# Tuning a minibinder against a bacterial cupin protein

The target was a bacterial protein containing a cupin domain, a fold built around a small β-barrel. The site lay on a largely hydrophobic face of its β-sheet, bordered by loops and charged side chains.

Target sequence: MADARVAPDNTPSMDLRGIPFQPTRHHGVAIHFYYSDRERGHAAVMIKMAPGSSYPRHRHKGAEELLILQGGYRDELGEHRAGEFVRYEDGSTHHPVALPGEDCVFFAIAQEGIELL

The starting design, a 70-residue minibinder, laid a helix across this face and a strand alongside it.

Starting sequence: RRKVRLKIKVRPEEKKDKKGKKYYIYYVNVEIKKGFYFDAIIKSDKKLSPDELLFIVLLMLMKEKRKKQQ

This is the structural model for those sequences.
């Protein structure tokens, strides 16, 4: 079996530090939009939450799907950590709090956005 | 003291078709953590920025994970 690894050190690499996060009004929470369609409420974003920070309780409008890339957070469904896919259904609400340790970084696709409560 | 985190290795290749038009192939290897790997090949008519490439990779990853959660 030949090695399936990617080519050697001359290959460009990417990591989470290169993502152009911008601060939000919520302490410890930064965001980067890959896609945003205000008419439909679609968005694809990367979110970074400092340990212990939280995002306000909100209601999902349509489904929202998350892929956790680093660290984790806790909400009403439990703890969610790097490598996990999480789907929130239309009308669900939660109040995520980043776990201690490293920053929580996740990619999210929102179908119709969220409503802050 | 950060652990090994999301690492995305990309090997770009610039190629030309029979008419001499440039196109690009990106061989991508993703490691979210030890034991979690994802490989992809992305072909594009245009040179992709790192941000564009990451977005495509994330979409592919999410689709893969969504399928496995069903």
């Amino acid at each position: 079996m030949a090695d399936a690894r990617v080519a050697p050190d001359n290959t460009p690499s990417m990591d989470l530090r290169g993502i152009p996060f911008q601060p939000t009004r919520h302490h410890g929470v930064a965001i980067h939009f890959y896609y945003s369609d205000r008419e439909r409420g679609h968005a694809a974003v990367m979110i970074k939450m400092a340990p212990g920070s939280s995002y306000p309780r909100h209601r999902h409008k349509g489904a929202e799907e998350l892929l956790i890339l680093q660290g984790g957070y806790r909400d009403e469904l439990g703890e969610h950590r790097a490598g996990e896919f999480v789907r929130y259904e239309d009308g669900s609400t939660h109040h995520p709090v980043a776990l201690p340790g490293e920053d929580c970084v996740f990619f999210a696709i929102a179908q119709e956005g969220i409503e802050l409560l | 003291r950060r652990k090994v985190r999301l690492k995305i290795k990309v090997r770009p290749e610039e190629k030309k078709d029979k008419k001499g038009k440039k196109y690009y192939i990106y061989y991508v290897n993703v490691e979210i953590k030890k034991g979690f790997y994802f490989d992809a090949i992305i072909k594009s008519d245009k040179k992709l920025s790192p941000d564009e490439l990451l977005f495509i990779v994330l979409l592919m990853l999410m689709k893969e994970k969504r399928k496995k959660q069903q």

All structures were predicted, and every effect on binding was computed from them rather than measured. Each round made one or two replacements in the best binder so far, called the parent.

## The binder's opening loop and helix

Round 1 made Arg5Lys and Gln69Asn. In the binder's opening loop, Arg5 had formed a salt bridge with target Glu102, while Gln69, at the end of the helix, had rested against target Phe85. Judged against the parent, the pair conferred no change in predicted binding and was not kept. Lys5 only grazed target Gln70 and Glu102, and Asn69 still met Phe85. The salt bridge therefore seemed dispensable.

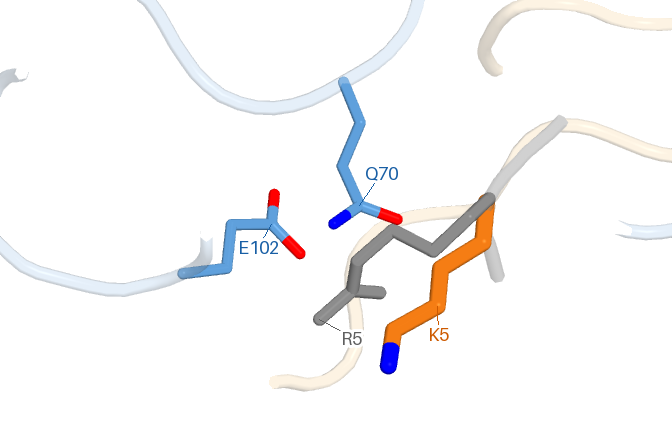
Arg5Lys near target Gln70 and Glu102, with the old side chain in gray, the new one in orange and target residues in blue. Dashes in these pictures mark polar contacts in a single prediction; only those that persist from model to model count as bonds in the text.

Round 2 combined Arg11Val and Met62Arg. Arg11, on the first strand, had only brushed target Thr11, whereas Met62, on the helix, had nestled among target Glu65, Leu66, Leu67, Phe85, Phe107 and Ile109. Following these replacements, the binder was expected to bind far less tightly, and the parent stayed. The variant could not be placed reliably on the target. Forcing a charge into a mostly hydrophobic pocket was the likely cause, although Val11 could also have contributed.

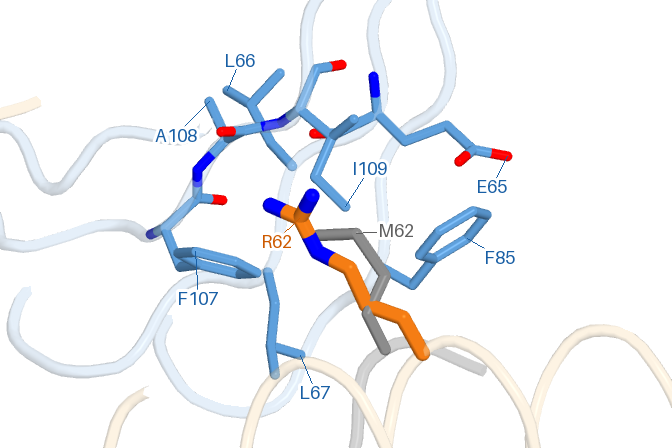
Met62Arg, overlaid on the parent's pose, among target residues including Glu65, Leu67, Phe85, Phe107 and Ile109.

Round 3 shortened two helix residues with Leu53Val and Lys65Ala. Leu53 had touched target Met14, and Lys65 had lain against target Phe85 and hydrogen-bonded to the backbone of target Gly83. The modelled hold on the target was essentially unchanged, so neither replacement was retained. Val53 made no lasting contact, Ala65 still reached Phe85, and binder Lys33 now met Gly83. The lost contacts were probably minor or compensated.

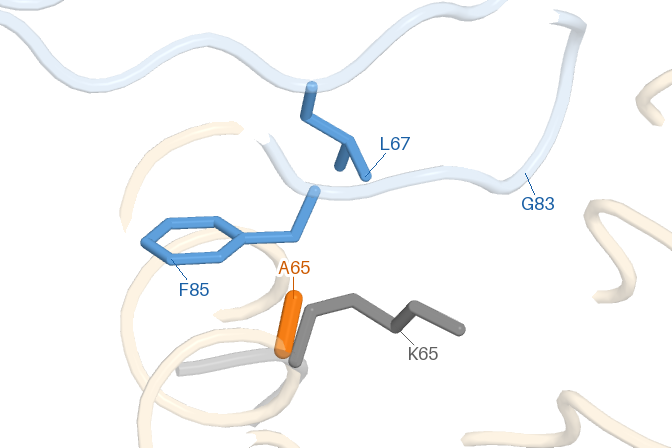
Lys65Ala beside target Leu67, Gly83 and Phe85.

Round 4 introduced Tyr27His and Phe55Trp. Tyr27, on the second strand, had no consistent target partner, while Phe55, on the helix, had sat against target Tyr34, Ala44 and Phe107. The predicted effect was unfavorable for binding, and the pair was dropped. Trp55 kept those neighbors and added target Tyr35, and further contacts appeared along the helix. The larger ring may have fitted less comfortably, or His27 may have unsettled the binder's fold; the contacts alone did not account for the loss.

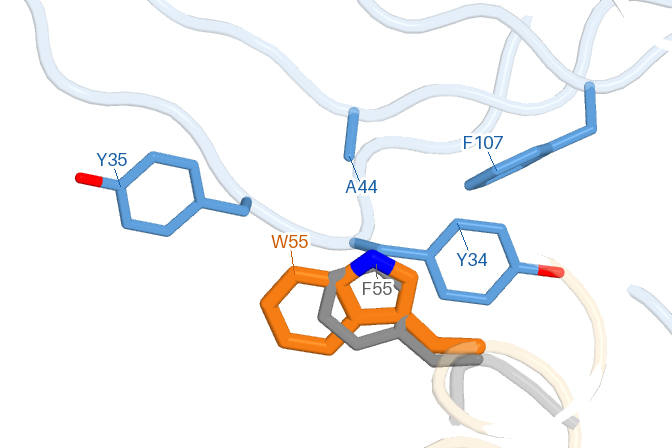
Phe55Trp with target Tyr34, Tyr35, Ala44 and Phe107.

## The first strand and the helix face

Round 5 made Ile8Val and Lys15Trp, both on the first strand. Ile8 had met target Met14 through its side chain and a backbone hydrogen bond, and Lys15 had no regular contact. The computed effect on binding was favorable, and this variant became the parent. Trp15 lay against target Asp3, Ala4 and Arg5, and binder Glu13 gained a salt bridge to that arginine. Val8 met target Leu16 instead of Met14, and binder Val10 lost its backbone bond to target Pro12. The broad indole ring plausibly helped secure the target's N-terminal segment, but neither replacement was tested alone.

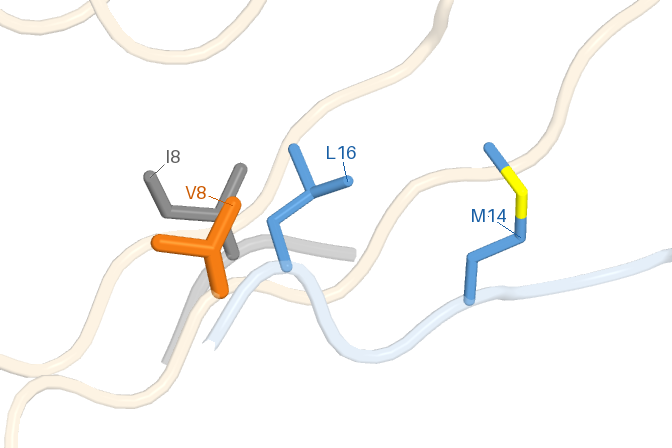
Ile8Val near target Met14 and Leu16.

Round 6 tested Leu59Met on the helix, where the leucine had contacted target Phe107. Relative to the parent, it conferred no change in predicted binding and was set aside. Met59 reached target Ile109 as well as Phe107. A flexible hydrophobic chain apparently served about as well as a branched one.

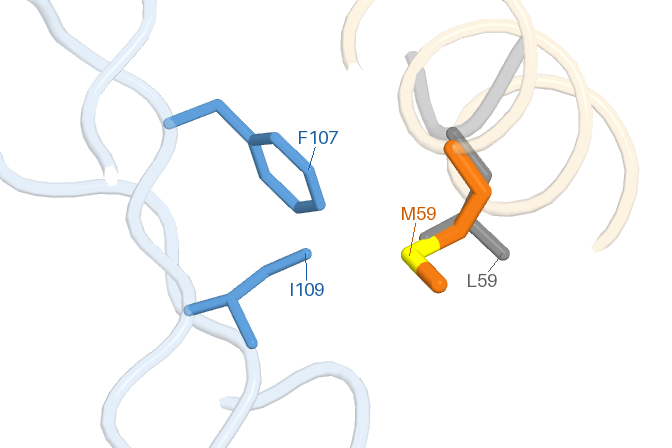
Leu59Met beside target Phe107 and Ile109.

Round 7 paired Asp51Ala with Leu54Tyr near the start of the helix. Asp51 had hydrogen-bonded to target His32 and leaned on target Tyr34, and Leu54 had touched target Ile19. The resulting binder was expected to bind much less tightly and was discarded. It adopted a different pose, in which neither new residue held a contact. Losing the hydrogen bond, crowding the helix with a bulky ring, or both could have displaced it.

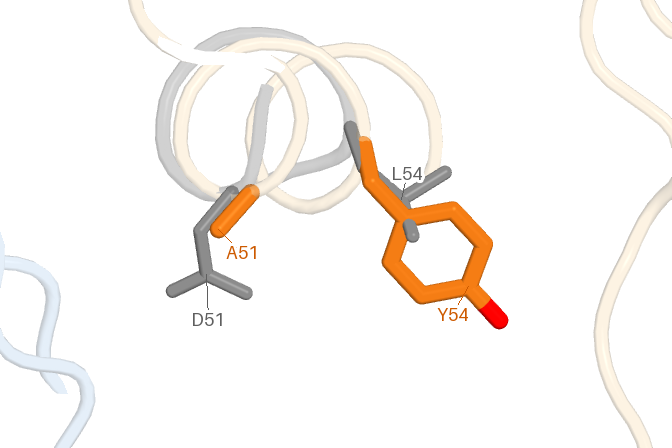
Asp51Ala and Leu54Tyr in superposed designs, with no target residue near enough to draw.

Round 8 made Leu53Ile, at a helix position that in this parent touched target Leu16. The modelled hold stayed about the same, and leucine was retained. Ile53 merely skimmed target Met14. Together with the earlier valine, this suggested that position 53 contributed little to the interface.

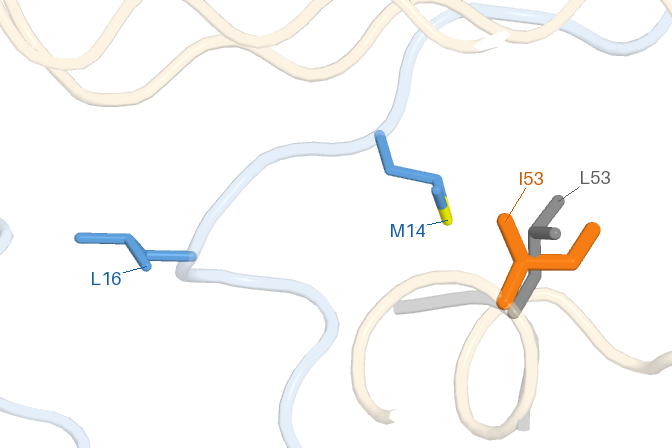
Leu53Ile near target Met14 and Leu16.

Round 9 introduced Asp51Leu and Leu54Arg, replacing the binder residues that met target His32 and Tyr34, and target Ile19, respectively. The predicted effect was strongly unfavorable, and the parent stood. The pose changed again, leaving Leu51 faintly touching target Phe85 and Arg54 without a partner. Both variants at these positions had removed a hydrogen-bonding carboxylate and a compact hydrophobic side chain together, so the two losses could not be separated.

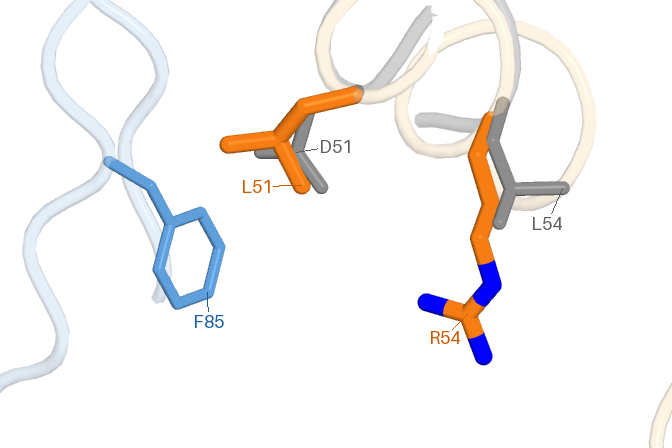
Asp51Leu and Leu54Arg in superposed designs, with target Phe85.

Round 10 tested Glu14Leu on the first strand. Glu14 had touched target Val6 and shared a backbone hydrogen bond with it. The computed effect on binding was favorable, and Leu14 was carried forward. It kept both interactions, while binder Lys3 gained a salt bridge to target Asp15 and, with binder Val4, contacted target Arg17. Leucine probably made a better neighbor for the nonpolar valine than a charged glutamate had. As a lone replacement, it could be credited with the gain.

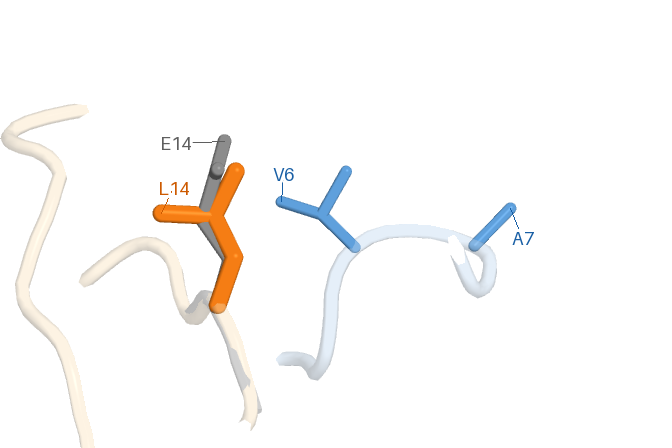
Glu14Leu alongside target Val6 and Ala7.

## Around target Leu67 and the N-terminal segment

Round 11 combined Leu6Thr and Asp17Thr. Leu6, in the opening loop, had lightly touched target Arg17 and Gln70, and Asp17, on the first strand, had grazed target Asp3. Compared with the parent, the pair conferred greatly diminished predicted binding and was rejected. Thr6 contacted target Leu16 and Leu69 and hydrogen-bonded to the latter's backbone, while Thr17 still only grazed Asp3. Binder Lys3 lost its salt bridge, but other contacts formed, so the size of the drop had no clear explanation.

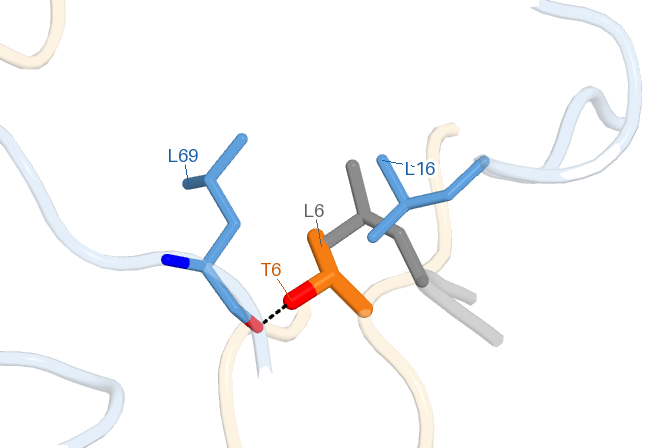
Leu6Thr with target Leu16 and Leu69.

Round 12 made Leu59Pro and Leu61Ala in the middle of the helix, where the leucines had met target Phe107 and Leu67, respectively. Afterward, the binder was expected to bind far less tightly, and the parent was kept. Pro59 still touched Phe107, but Ala61 scarcely reached Leu67, and the contacts of binder Lys3 and Val4 disappeared. Proline lacks the backbone NH that a helix needs and may have distorted it, while alanine probably left a hydrophobic patch poorly covered.

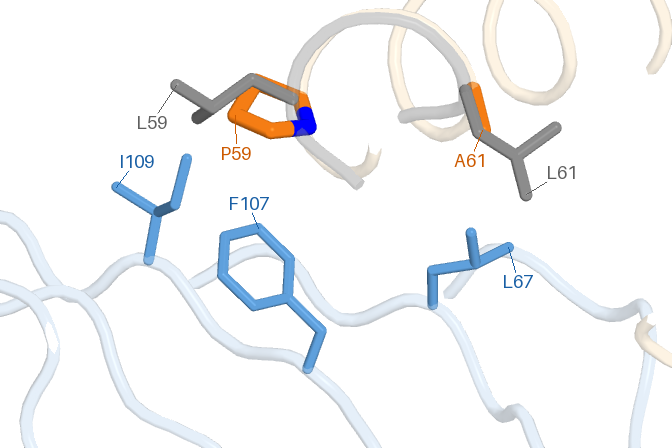
Leu59Pro and Leu61Ala near target Leu67, Phe107 and Ile109.

Round 13 introduced Pro12Arg and Leu61Ile. Pro12, on the first strand, had no stable contact in this parent, and Leu61 had rested on target Leu67. With these replacements the modelled hold tightened, and the variant became the parent. Arg12 formed a backbone hydrogen bond and a salt bridge with target Asp9, and Ile61 stayed against Leu67. The pose shifted, pairing binder Val8 with the backbone of target Met14 and releasing binder Lys3 and Val4. Removing proline may have let the strand pair more fully, though a contribution from Ile61 could not be excluded.

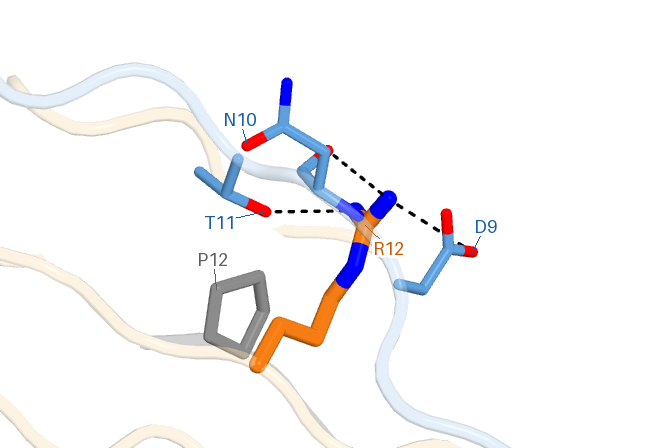
Pro12Arg beside target Asp9, Asn10 and Thr11.

Round 14 made Val4Glu and Arg11Lys. Val4 now had no persistent partner, and Arg11 sat close to the like charge of target Arg5. The predicted effect was neutral for binding, and neither replacement was adopted. Neither new side chain engaged the target. Easing the apparent repulsion brought no evident benefit, perhaps because solvent already screened it.

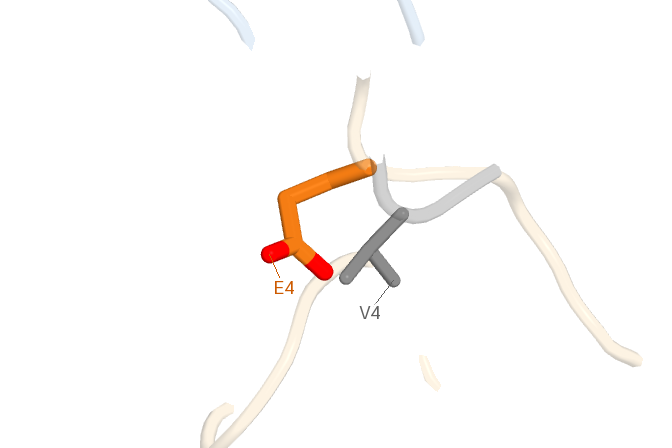
Val4Glu, with no target residue near enough to draw.

## The sheet face and its margins

Round 15 paired Val4Glu with Lys33Thr. Val4 had been free of regular contacts, and Lys33, on the second strand, had touched target Gly83. The computed effect on binding was neutral, leaving the parent in place. Glu4 brushed target Glu102, and Thr33 met target Ala82. Both positions seemed peripheral enough to accept quite different chemistry.

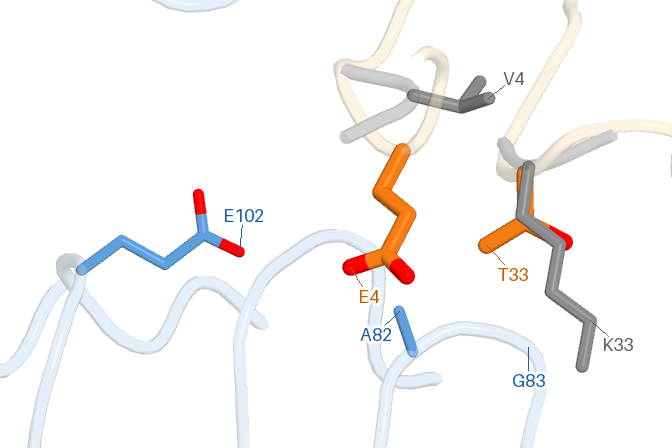
Lys33Thr and Val4Glu with target Ala82, Gly83 and Glu102.

Round 16 combined Lys18Arg and Leu58Phe. Lys18, in a loop, had touched target Met1, and Leu58, on the helix, had fitted against target Leu69 and Phe107. Judged against the parent, the pair conferred sharply diminished predicted binding and was not kept. Arg18 added hydrogen bonds to target Met1 and Asp3, and Phe58 also reached target Met46. However, binder Asp51 lost a hydrogen bond to target Tyr34, and binder Leu54 left target Ile19. The larger ring may have pried the start of the helix away, though it was not tested alone.

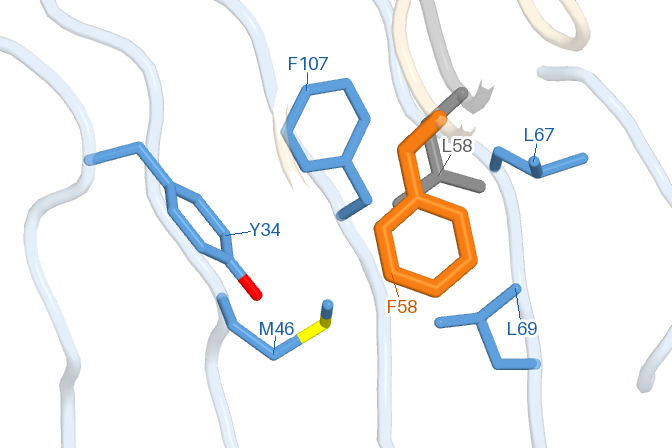
Leu58Phe among target Tyr34, Met46, Leu67, Leu69 and Phe107.

Round 17 made Arg12His and Lys33Arg. Arg12 had held target Asp9 by a backbone bond and a salt bridge, and Lys33 had contacted target Gly83. This binder was expected to bind about as tightly as the parent, which was retained. His12 hydrogen-bonded to the Asp9 backbone and to target Thr11, while Arg33 only skimmed target Ala82 and Gly83. Other polar contacts could apparently stand in for the salt bridge.

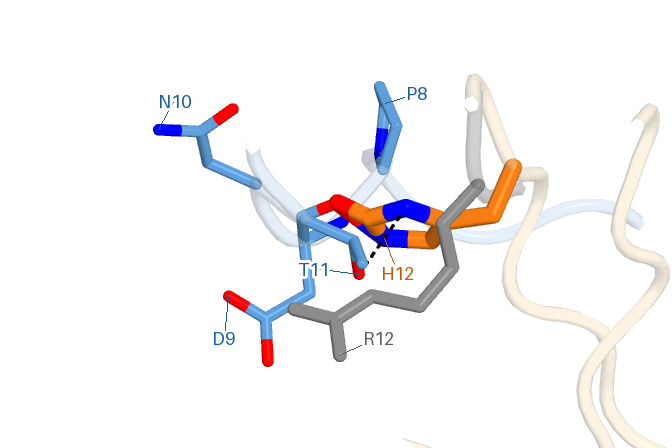
Arg12His with target Pro8, Asp9, Asn10 and Thr11.

Round 18 tested Met62Glu, replacing the helix residue enclosed by target Glu65, Leu66, Leu67, Phe85, Phe107 and Ile109. The modelled hold loosened greatly, and the replacement was rejected. The binder took a different pose, with Glu62 making no lasting contact. Burying a carboxylate among hydrophobic side chains, next to a target glutamate, was probably too costly. Given the earlier arginine, the pocket appeared to disfavor either charge.

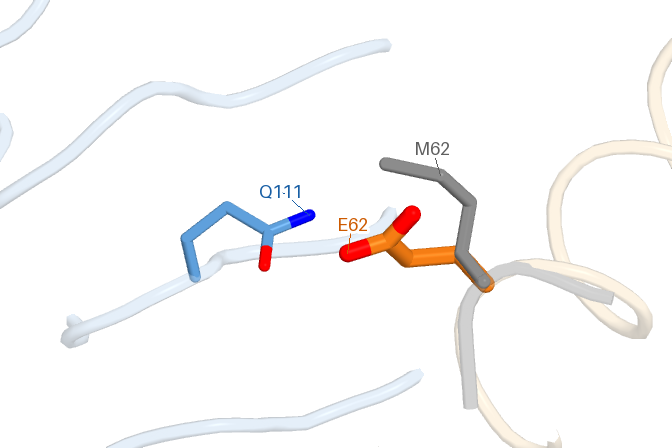
Met62Glu in superposed designs, with target Gln111.

## The whole interface

The best design came from round 13 and carried Ile8Val, Pro12Arg, Glu14Leu, Lys15Trp and Leu61Ile. Its interface was modelled with confidence, and it was predicted to bind far better than the starting design.

Final sequence: RRKVRLKVKVRRELWKDKKGKKYYIYYVNVEIKKGFYFDAIIKSDKKLSPDELLFIVLLMIMKEKRKKQQ

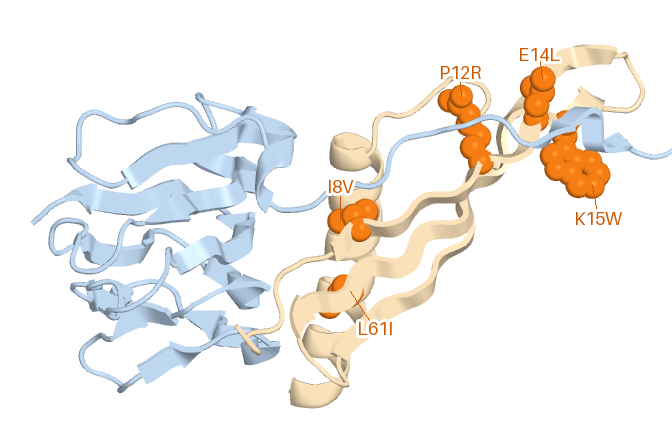
The final complex, with the target in pale blue, the binder in pale orange and side chains that differ from the start as orange spheres.

The predictions favored a binder with a close-fitting hydrophobic helix on the target's sheet. The clearest requirement was an uncharged, hydrophobic residue at binder position 62, filled here by methionine. Around it, the favored designs kept Phe55 and Leu58 against target Phe107, leucine or methionine at 59, and isoleucine or leucine at 61 against target Leu67. Binder Asp51 and Leu54 were best kept together, facing target His32, Tyr34 and Ile19.

The predictions also favored a strand paired with the target's N-terminal segment, with leucine at binder position 14 against target Val6. Trp15 and a polar, non-proline residue at 12 belonged to this arrangement, although each arrived with a second replacement. Binder positions 4, 5, 33, 53, 65 and 69 tolerated the changes tried.

A charge at binder position 62 was the firmest thing to avoid. Paired replacements also argued against larger rings at 55 or 58, proline at 59 with alanine at 61, and threonines at 6 and 17. Additional contacts did not by themselves mean better predicted binding.